# Nanobody designs against an ASCH domain-containing protein

The target was an ASCH domain-containing protein from Cytophagales.

Target sequence: MATNKNRVKKYIAESINLEDIYYESILSKTKTTTIRIGYVIFNDITTNLTFNSKPTIKAIIKKLDYSKTFRALDKNDAVNDGYESVDKLKNDLKKYYPDIEDDSPLTIITFLPL

Starting nanobody, numbered sequentially rather than by an antibody scheme: QVQLQESGGGLVQAGGSLRLSCKASGITVSSYYMTWYRQAPGKERELVALIKRNGGTTTVDSVKGRFTISRDNVQNTVYLEMNNLKPEDTAVYYCNALTIYSGEEYWGQGTQVTVSS

The predicted pose of the binder on its target:
């Protein structure tokens, strides 16, 4: 899989794909964010949270936070993302993004289920 | 300084209509995602309708077909036309302005809508 390491660019997203394991925490609003590497933008504030085996959740985008790098993630970021600790969040991000580096820029997407 | 001033609330009988207004100053409403929220006693604030910068609108299912959000860019005002009102629509209605990229979010102080049975 090719990466964008040599060039930071904006990715236009039409939906947010998430693992099934987050479905319940999203509905209960204990997970209110998702984190992507790079700069993700949306053409529309309304979007769909999509899953492999769970129903699609309609949502709006409340905030796109481009201010964080991987190193800068903190406890509040982890809690909002549904994690007990920043270490747990970072370990999972490394699984999804094996080439992630401390200075990798992130998009923290805050969403609200409709 | 940004201000959102709601007006047009009041007491109305079930089946009636109201039009809420949100007059903005300090921002241009067409540059923001403008949203009406409502909060009934003892409940969390919930999104009711939004109008996008390009003019497209979205309403939640519970009010679809009854409520319409619109915008007047000359008057810098957003409206919520509420028809066929039901007692469950009783709430304080709040105007909200949001830019998701800069993280700016502004709220009005709210206007009470009370629908009697």

All structures and binding outcomes here were computed, not measured.

## Binder residues around target Ile45

Design 1 made Tyr33→Leu in CDR1, where the tyrosine had rested against target Ile45. Predicted binding went down, and no reliable bound structure emerged. Leucine is hydrophobic too, so the loss suggested that a flat ring mattered more here than greasiness alone. The starting nanobody remained the baseline.

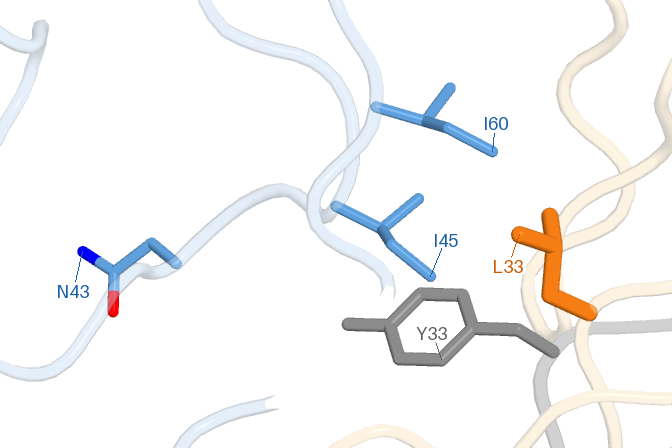
Tyr33→Leu near target Asn43, Ile45 and Ile60, with the old side chain gray, the new one orange and target residues blue. Each close-up shows one of several predicted models, with close polar atoms joined by dashes; some don't hold up in repeat predictions, and the text doesn't count them.

Design 2 combined Tyr33→Ile + Leu50→Thr, replacing two side chains, in CDR1 and CDR2, that both touched target Ile45. When the pair was introduced, modelled binding declined. The complex could not be placed with confidence. Two shorter, β-branched residues may have left Ile45 poorly covered, though their effects could not be separated.

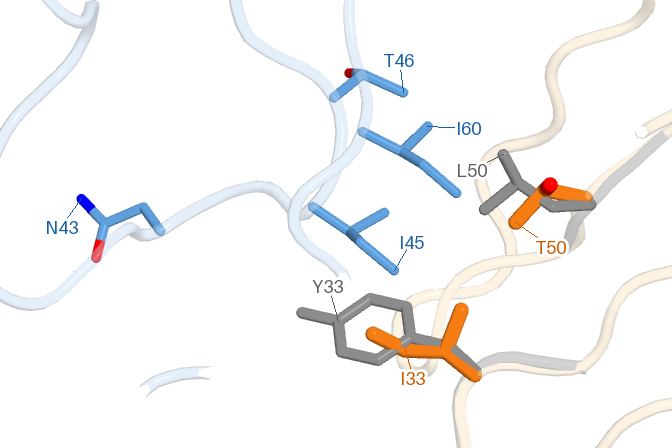
Tyr33→Ile + Leu50→Thr laid onto the baseline pose, beside target Ile45, Thr46 and Ile60.

Design 3 made Ile100→Glu in CDR3. The isoleucine had contacted target Ile45, Ile61, Lys62 and Leu64, and its backbone had hydrogen-bonded to that of Leu64. With glutamate in place, the target was predicted to be engaged worse than by the baseline. No dependable pose resulted. Burying a carboxylate among mostly nonpolar groups probably cost more than the nearby lysine could repay.

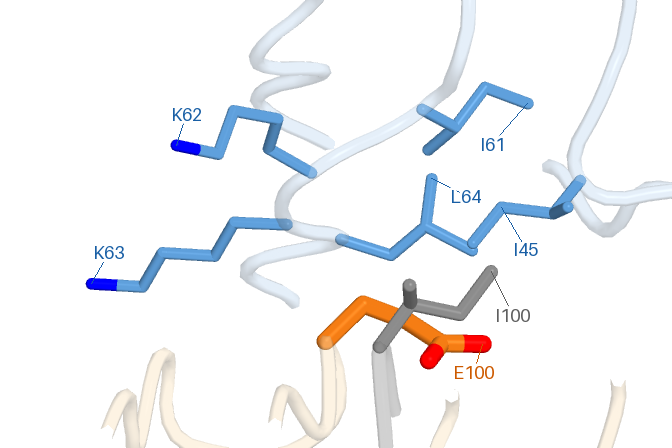
Ile100→Glu beside target Ile45 and the strand from Ile61 to Leu64.

Design 4 paired Thr58→Met + Ile100→Trp. The CDR2 threonine had touched target Thr46, while the isoleucine lay against target Ile45 and the Ile61–Leu64 strand. The pair greatly strengthened the predicted interaction and became the baseline.

Binder Met58 reached target Leu114. Binder Trp100 spread over target Phe42, Asn43, Asp44, Ile45 and Ile61, hydrogen-bonding to the backbone of the last, and binder Tyr101 took over the backbone bond to target Leu64. Binder Lys52 and Leu98 lost their packing against target Asp44 and Lys62, respectively. Broader hydrophobic coverage likely helped, but neither mutation could be credited alone.

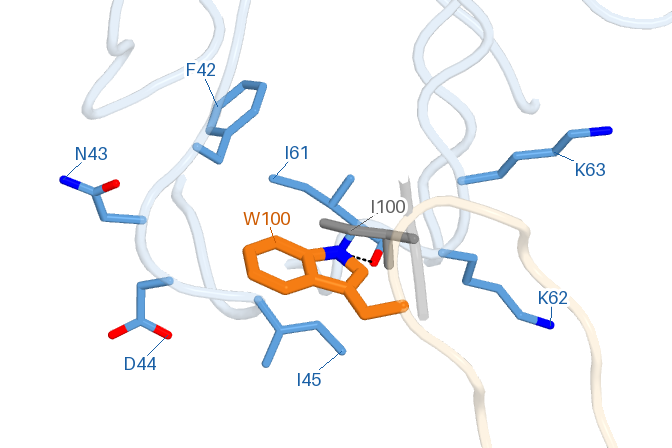
Ile100→Trp among target Phe42 to Ile45 and Ile61 to Lys63.

Design 5 made Leu50→Val, shortening a side chain that leaned on target Ile45. Predicted binding went down sharply, leaving no trustworthy pose. Valine keeps the nonpolar character but branches closer to the backbone, so leucine's reach and shape seemed to matter.

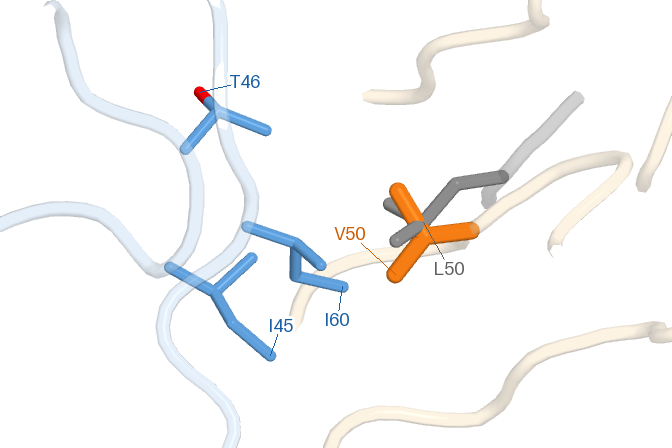
Leu50→Val near target Ile45, Thr46 and Ile60.

## The target's Ile60–Leu64 strand and its surroundings

Design 6 combined Leu98→Phe + Trp100→Ile in CDR3. The leucine had only grazed target Ile45 and Lys62, and the tryptophan had covered target Phe42 to Ile45 and Ile61. When these entered the baseline, computed binding improved.

Binder Phe98 packed against target Ile60 and Lys62. The restored Ile100 touched target Ile45, Lys62 and Lys63 and reclaimed the backbone bond to Leu64 from binder Tyr101, which also lost a bond to the backbone of target Phe42. In the framework, Tyr37 regained a hydrogen bond to target Lys62, while Leu47 left target Ile60. The phenyl ring plausibly filled space that leucine had left open. The new baseline carried Thr58→Met + Leu98→Phe relative to the start.

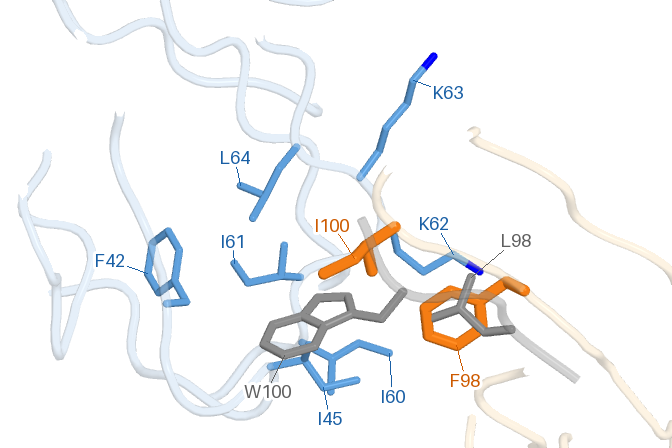
Leu98→Phe + Trp100→Ile against target Phe42, Ile45 and Ile60 to Leu64.

Design 7 made Met58→Ile + Tyr101→Arg. The methionine had spanned target Thr46 and Leu114, and the tyrosine had lain against target Leu64 and Tyr66. With both replaced, predicted engagement was worse than the baseline's.

Each new residue kept one target partner: Thr46 for the isoleucine, Tyr66 for the arginine. Binder Leu50 lost target Ile45, and binder Asp61 lost its salt bridge to target Lys58, although binder Lys52 and Ile100 gained packing. Uncovering the two target leucines may have contributed, with neither mutation isolated as the cause.

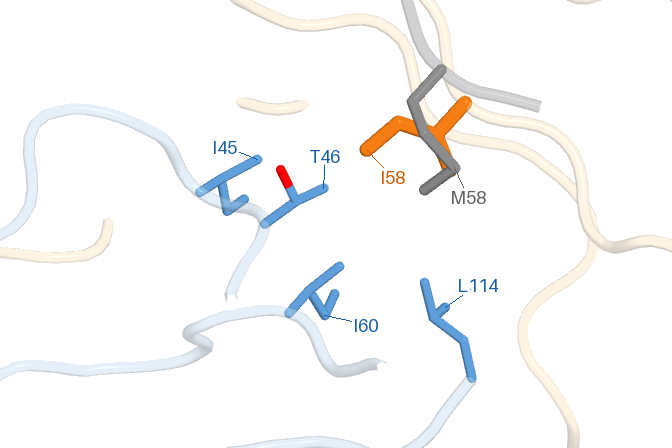
Met58→Ile near target Ile45, Thr46, Ile60 and Leu114.

Design 8 combined Tyr33→Arg + Tyr101→Trp. The first tyrosine had contacted target Ile45, the second target Leu64 and Tyr66. Together the mutations severely weakened the modelled interaction. No confident arrangement was found, so a charge beside Ile45 and an oversized ring beside Leu64 both remained possible explanations.

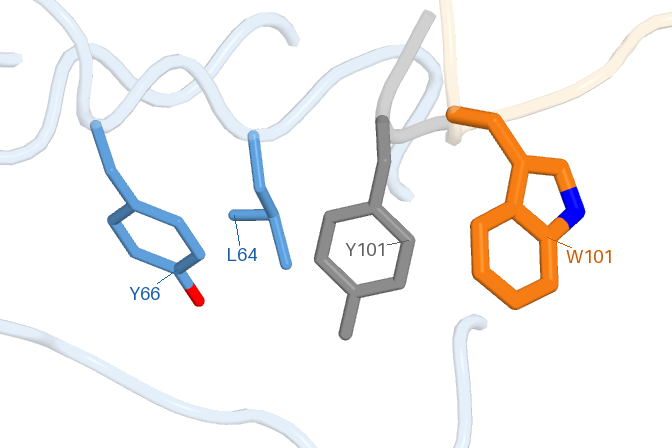
Tyr101→Trp superimposed on the baseline pose, with target Leu64 and Tyr66.

Design 9 made Phe98→Met, removing the ring that lay on target Ile60 and Lys62. Predicted binding fell steeply. Methionine held on to Lys62 alone, and new packing of binder Leu47 on target Ile60 and binder Ile100 on target Ile61 did not compensate. Alongside leucine's marginal contacts earlier, this suggested that a broad, rigid ring fitted here better than an aliphatic chain.

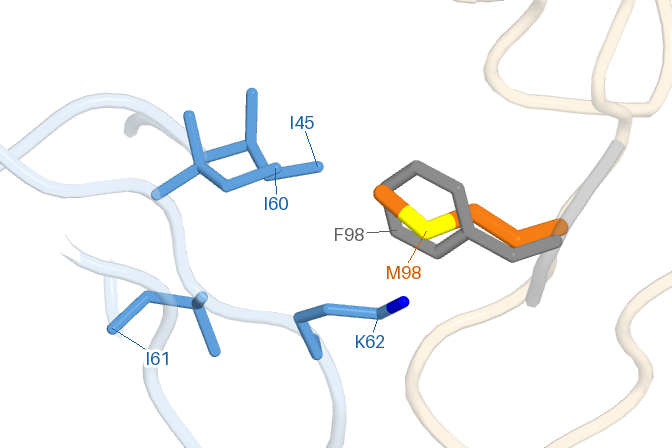
Phe98→Met beside target Ile45, Ile60, Ile61 and Lys62.

## Edges of the interface and the CDR3 loop

Design 10 made Met58→Ala, trimming the side chain that bridged target Thr46 and Leu114. When it was introduced, computed binding declined greatly. Alanine still touched Leu114, but Thr46 passed to binder Lys52, which packed against it and formed a hydrogen bond. The salt bridge from binder Glu44 to target Lys29 disappeared. Methionine's length and flexibility probably let it cover a gap that threonine, isoleucine and alanine each reached only one side of.

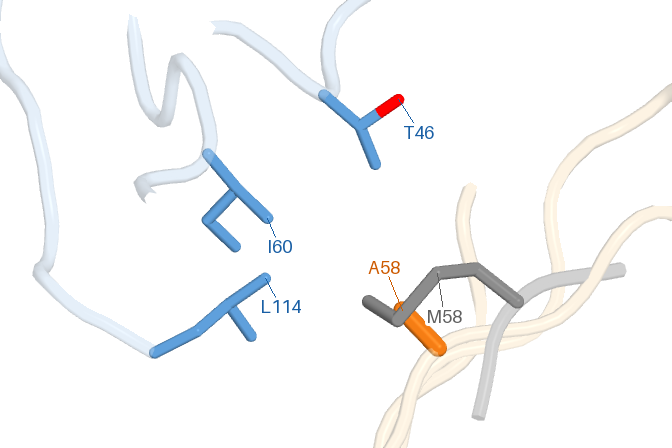
Met58→Ala near target Thr46, Ile60 and Leu114.

Design 11 made Gly103→Arg at a CDR3 position that had merely brushed target Lys63. With arginine in place, the target was expected to be engaged less well. The side chain formed a salt bridge with target Asp65 and a hydrogen bond to target Ser67, but also approached the positive Lys63. Repulsion, or the loss of glycine's backbone freedom, may have outweighed the new polar bonds.

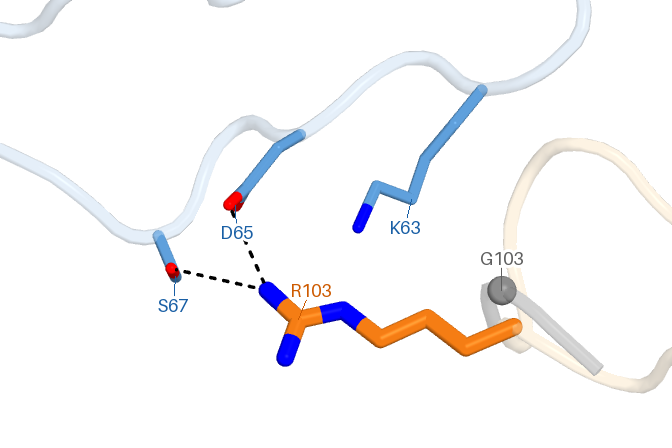
Gly103→Arg with target Lys63, Asp65 and Ser67.

Design 12 paired Thr99→Trp + Ile100→Asp. The threonine had scarcely met target Lys62, whereas the isoleucine contacted target Ile45, Lys62 and Lys63 and paired with the backbone of Leu64. The combination weakened the predicted interaction by a wide margin and gave no credible pose. As with glutamate, an acid probably suited binder position 100 poorly, though the bulky tryptophan could also have disturbed the loop.

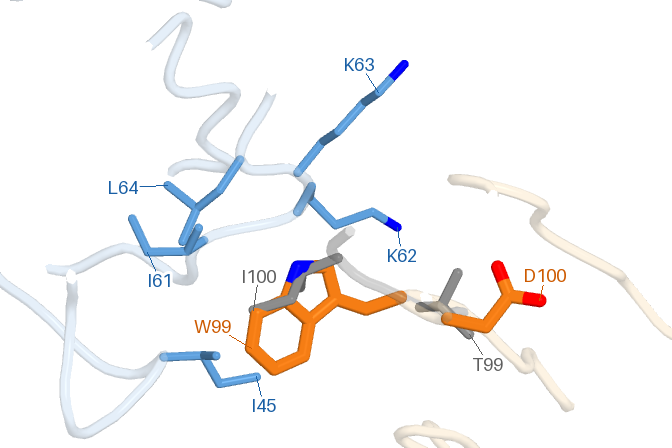
Thr99→Trp + Ile100→Asp overlaid on the baseline pose, near target Ile45 and Ile61 to Leu64.

## Target Ile45 and the charged residues of the site

Design 13 made Tyr33→His, exchanging the ring that sat against target Ile45. Predicted binding went up, and the mutation joined the baseline. Histidine kept the Ile45 contact. Binder Lys52 gained packing on that residue and a hydrogen bond to target Thr46, and binder Ile100 added target Ile61. A smaller ring may have let its neighbours settle closer while retaining the aromatic face that leucine, isoleucine and arginine lacked.

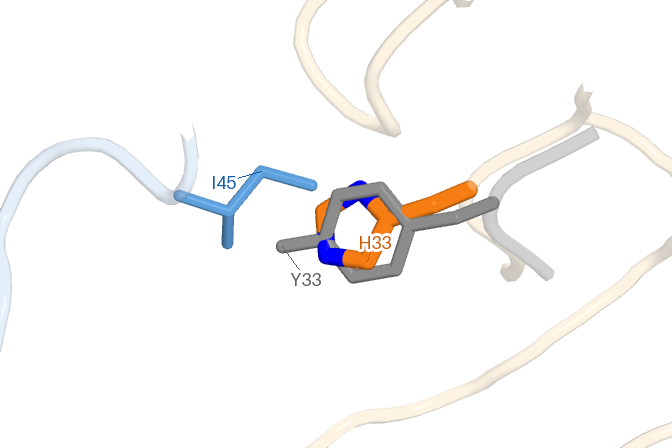
Tyr33→His next to target Ile45.

Design 14 combined Lys52→Leu + Asn96→Tyr. The lysine had formed a salt bridge with target Asp44, touched target Ile45 and Thr46, and hydrogen-bonded to the latter. The asparagine had only skimmed target Lys62. When both were changed, modelled binding declined drastically, with no reliable structure to inspect. Leucine could supply neither of the lysine's polar bonds, and tyrosine might have crowded Lys62, so either could have been responsible.

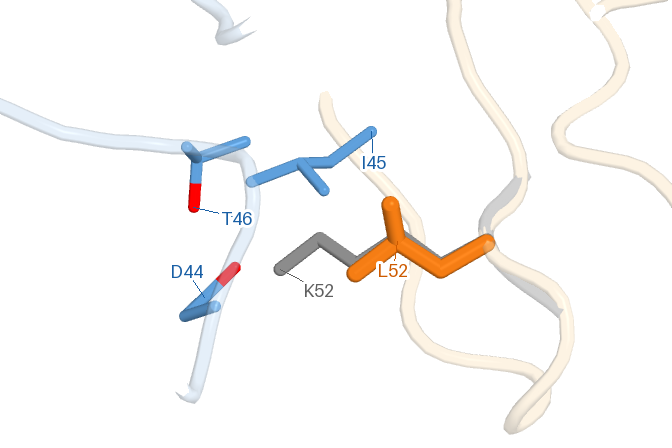
Lys52→Leu placed on the baseline pose, with target Asp44, Ile45 and Thr46.

Design 15 made Leu50→Ile + Glu105→Tyr. The leucine had contacted target Ile45, and the CDR3 glutamate had formed a salt bridge with target Lys62. With these mutations in place, predicted engagement was far worse than the baseline's, and the pose was uncertain. Like valine and threonine, isoleucine put a β-branch at binder position 50, but removing the lysine's charge partner was also a plausible cause.

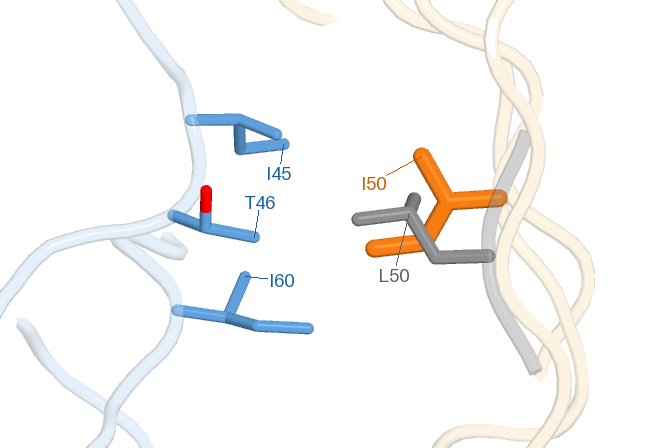
Leu50→Ile beside target Ile45, Thr46 and Ile60.

Design 16 paired Ile100→Leu + Gly103→Arg. The isoleucine had touched target Ile45 and every residue from Ile61 to Leu64, while the glycine lay at the fringe of target Lys63. The pair greatly weakened the computed interaction. Leucine kept the backbone bond and most of the packing but lost Lys63, and arginine packed against target Asp65 in a salt bridge. Gly103→Arg had already hurt on its own. The larger drop hinted that leucine added a cost, although the baselines differed.

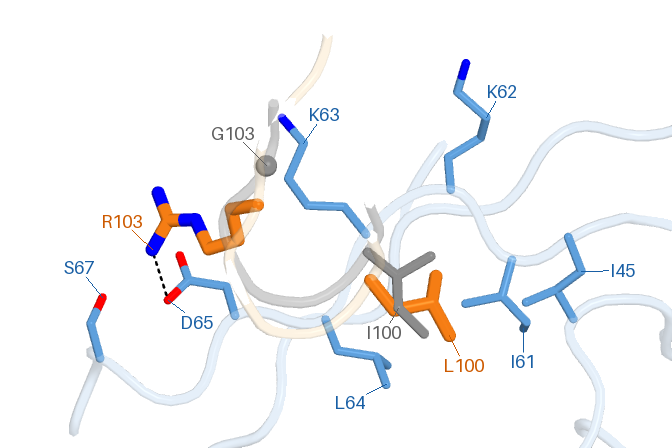
Ile100→Leu + Gly103→Arg along target Ile45, Ile61 to Asp65, and Ser67.

## The whole interface

Design 13 was the best overall. It carried Tyr33→His + Thr58→Met + Leu98→Phe, had a confidently modelled interface, and was predicted to bind far better than the starting nanobody.

Final sequence: QVQLQESGGGLVQAGGSLRLSCKASGITVSSYHMTWYRQAPGKERELVALIKRNGGTMTVDSVKGRFTISRDNVQNTVYLEMNNLKPEDTAVYYCNAFTIYSGEEYWGQGTQVTVSS

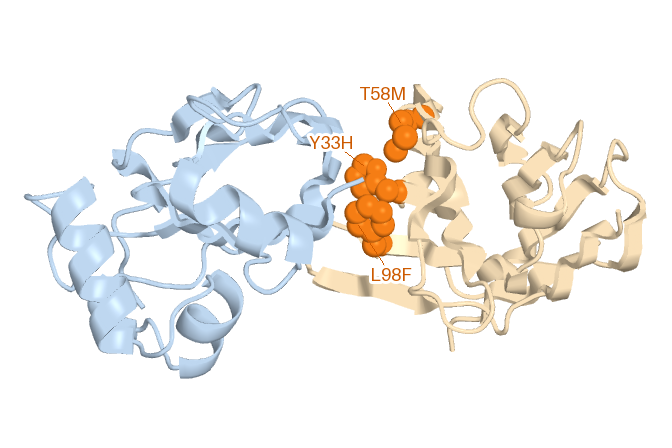
The final complex, with the target pale blue, the binder pale orange and side chains that differ from the start as orange spheres.

The predictions favored a binder that surrounded target Ile45 and followed the neighbouring strand with closely fitting side chains. On the binder, that meant a compact ring at 33, leucine at 50, phenylalanine at 98 and a hydrophobic residue at 100. Isoleucine served there in the best design, with a backbone bond to target Leu64, and tryptophan was accommodated alongside binder Leu98. Further out, the long binder Met58 joined target Thr46 and Leu114, binder Tyr101 covered target Leu64 and Tyr66, and framework Leu47 met target Leu112 and Leu114.

The favored design also matched the target's charges, although none of these pairings was tested alone. Binder Lys52 faced target Asp44, binder Glu105 and Tyr37 held target Lys62, and binder Glu44 and Asp61 met target Lys29 and Lys58, respectively.

Single mutations in the binder argued against leucine at 33, valine at 50, alanine at 58, methionine at 98, glutamate at 100 and arginine at 103. Overall, the predictions favored preserving shape and reach in the nonpolar core, keeping acids out of it, and avoiding positive charge beside target Lys63, even where it brought a new salt bridge.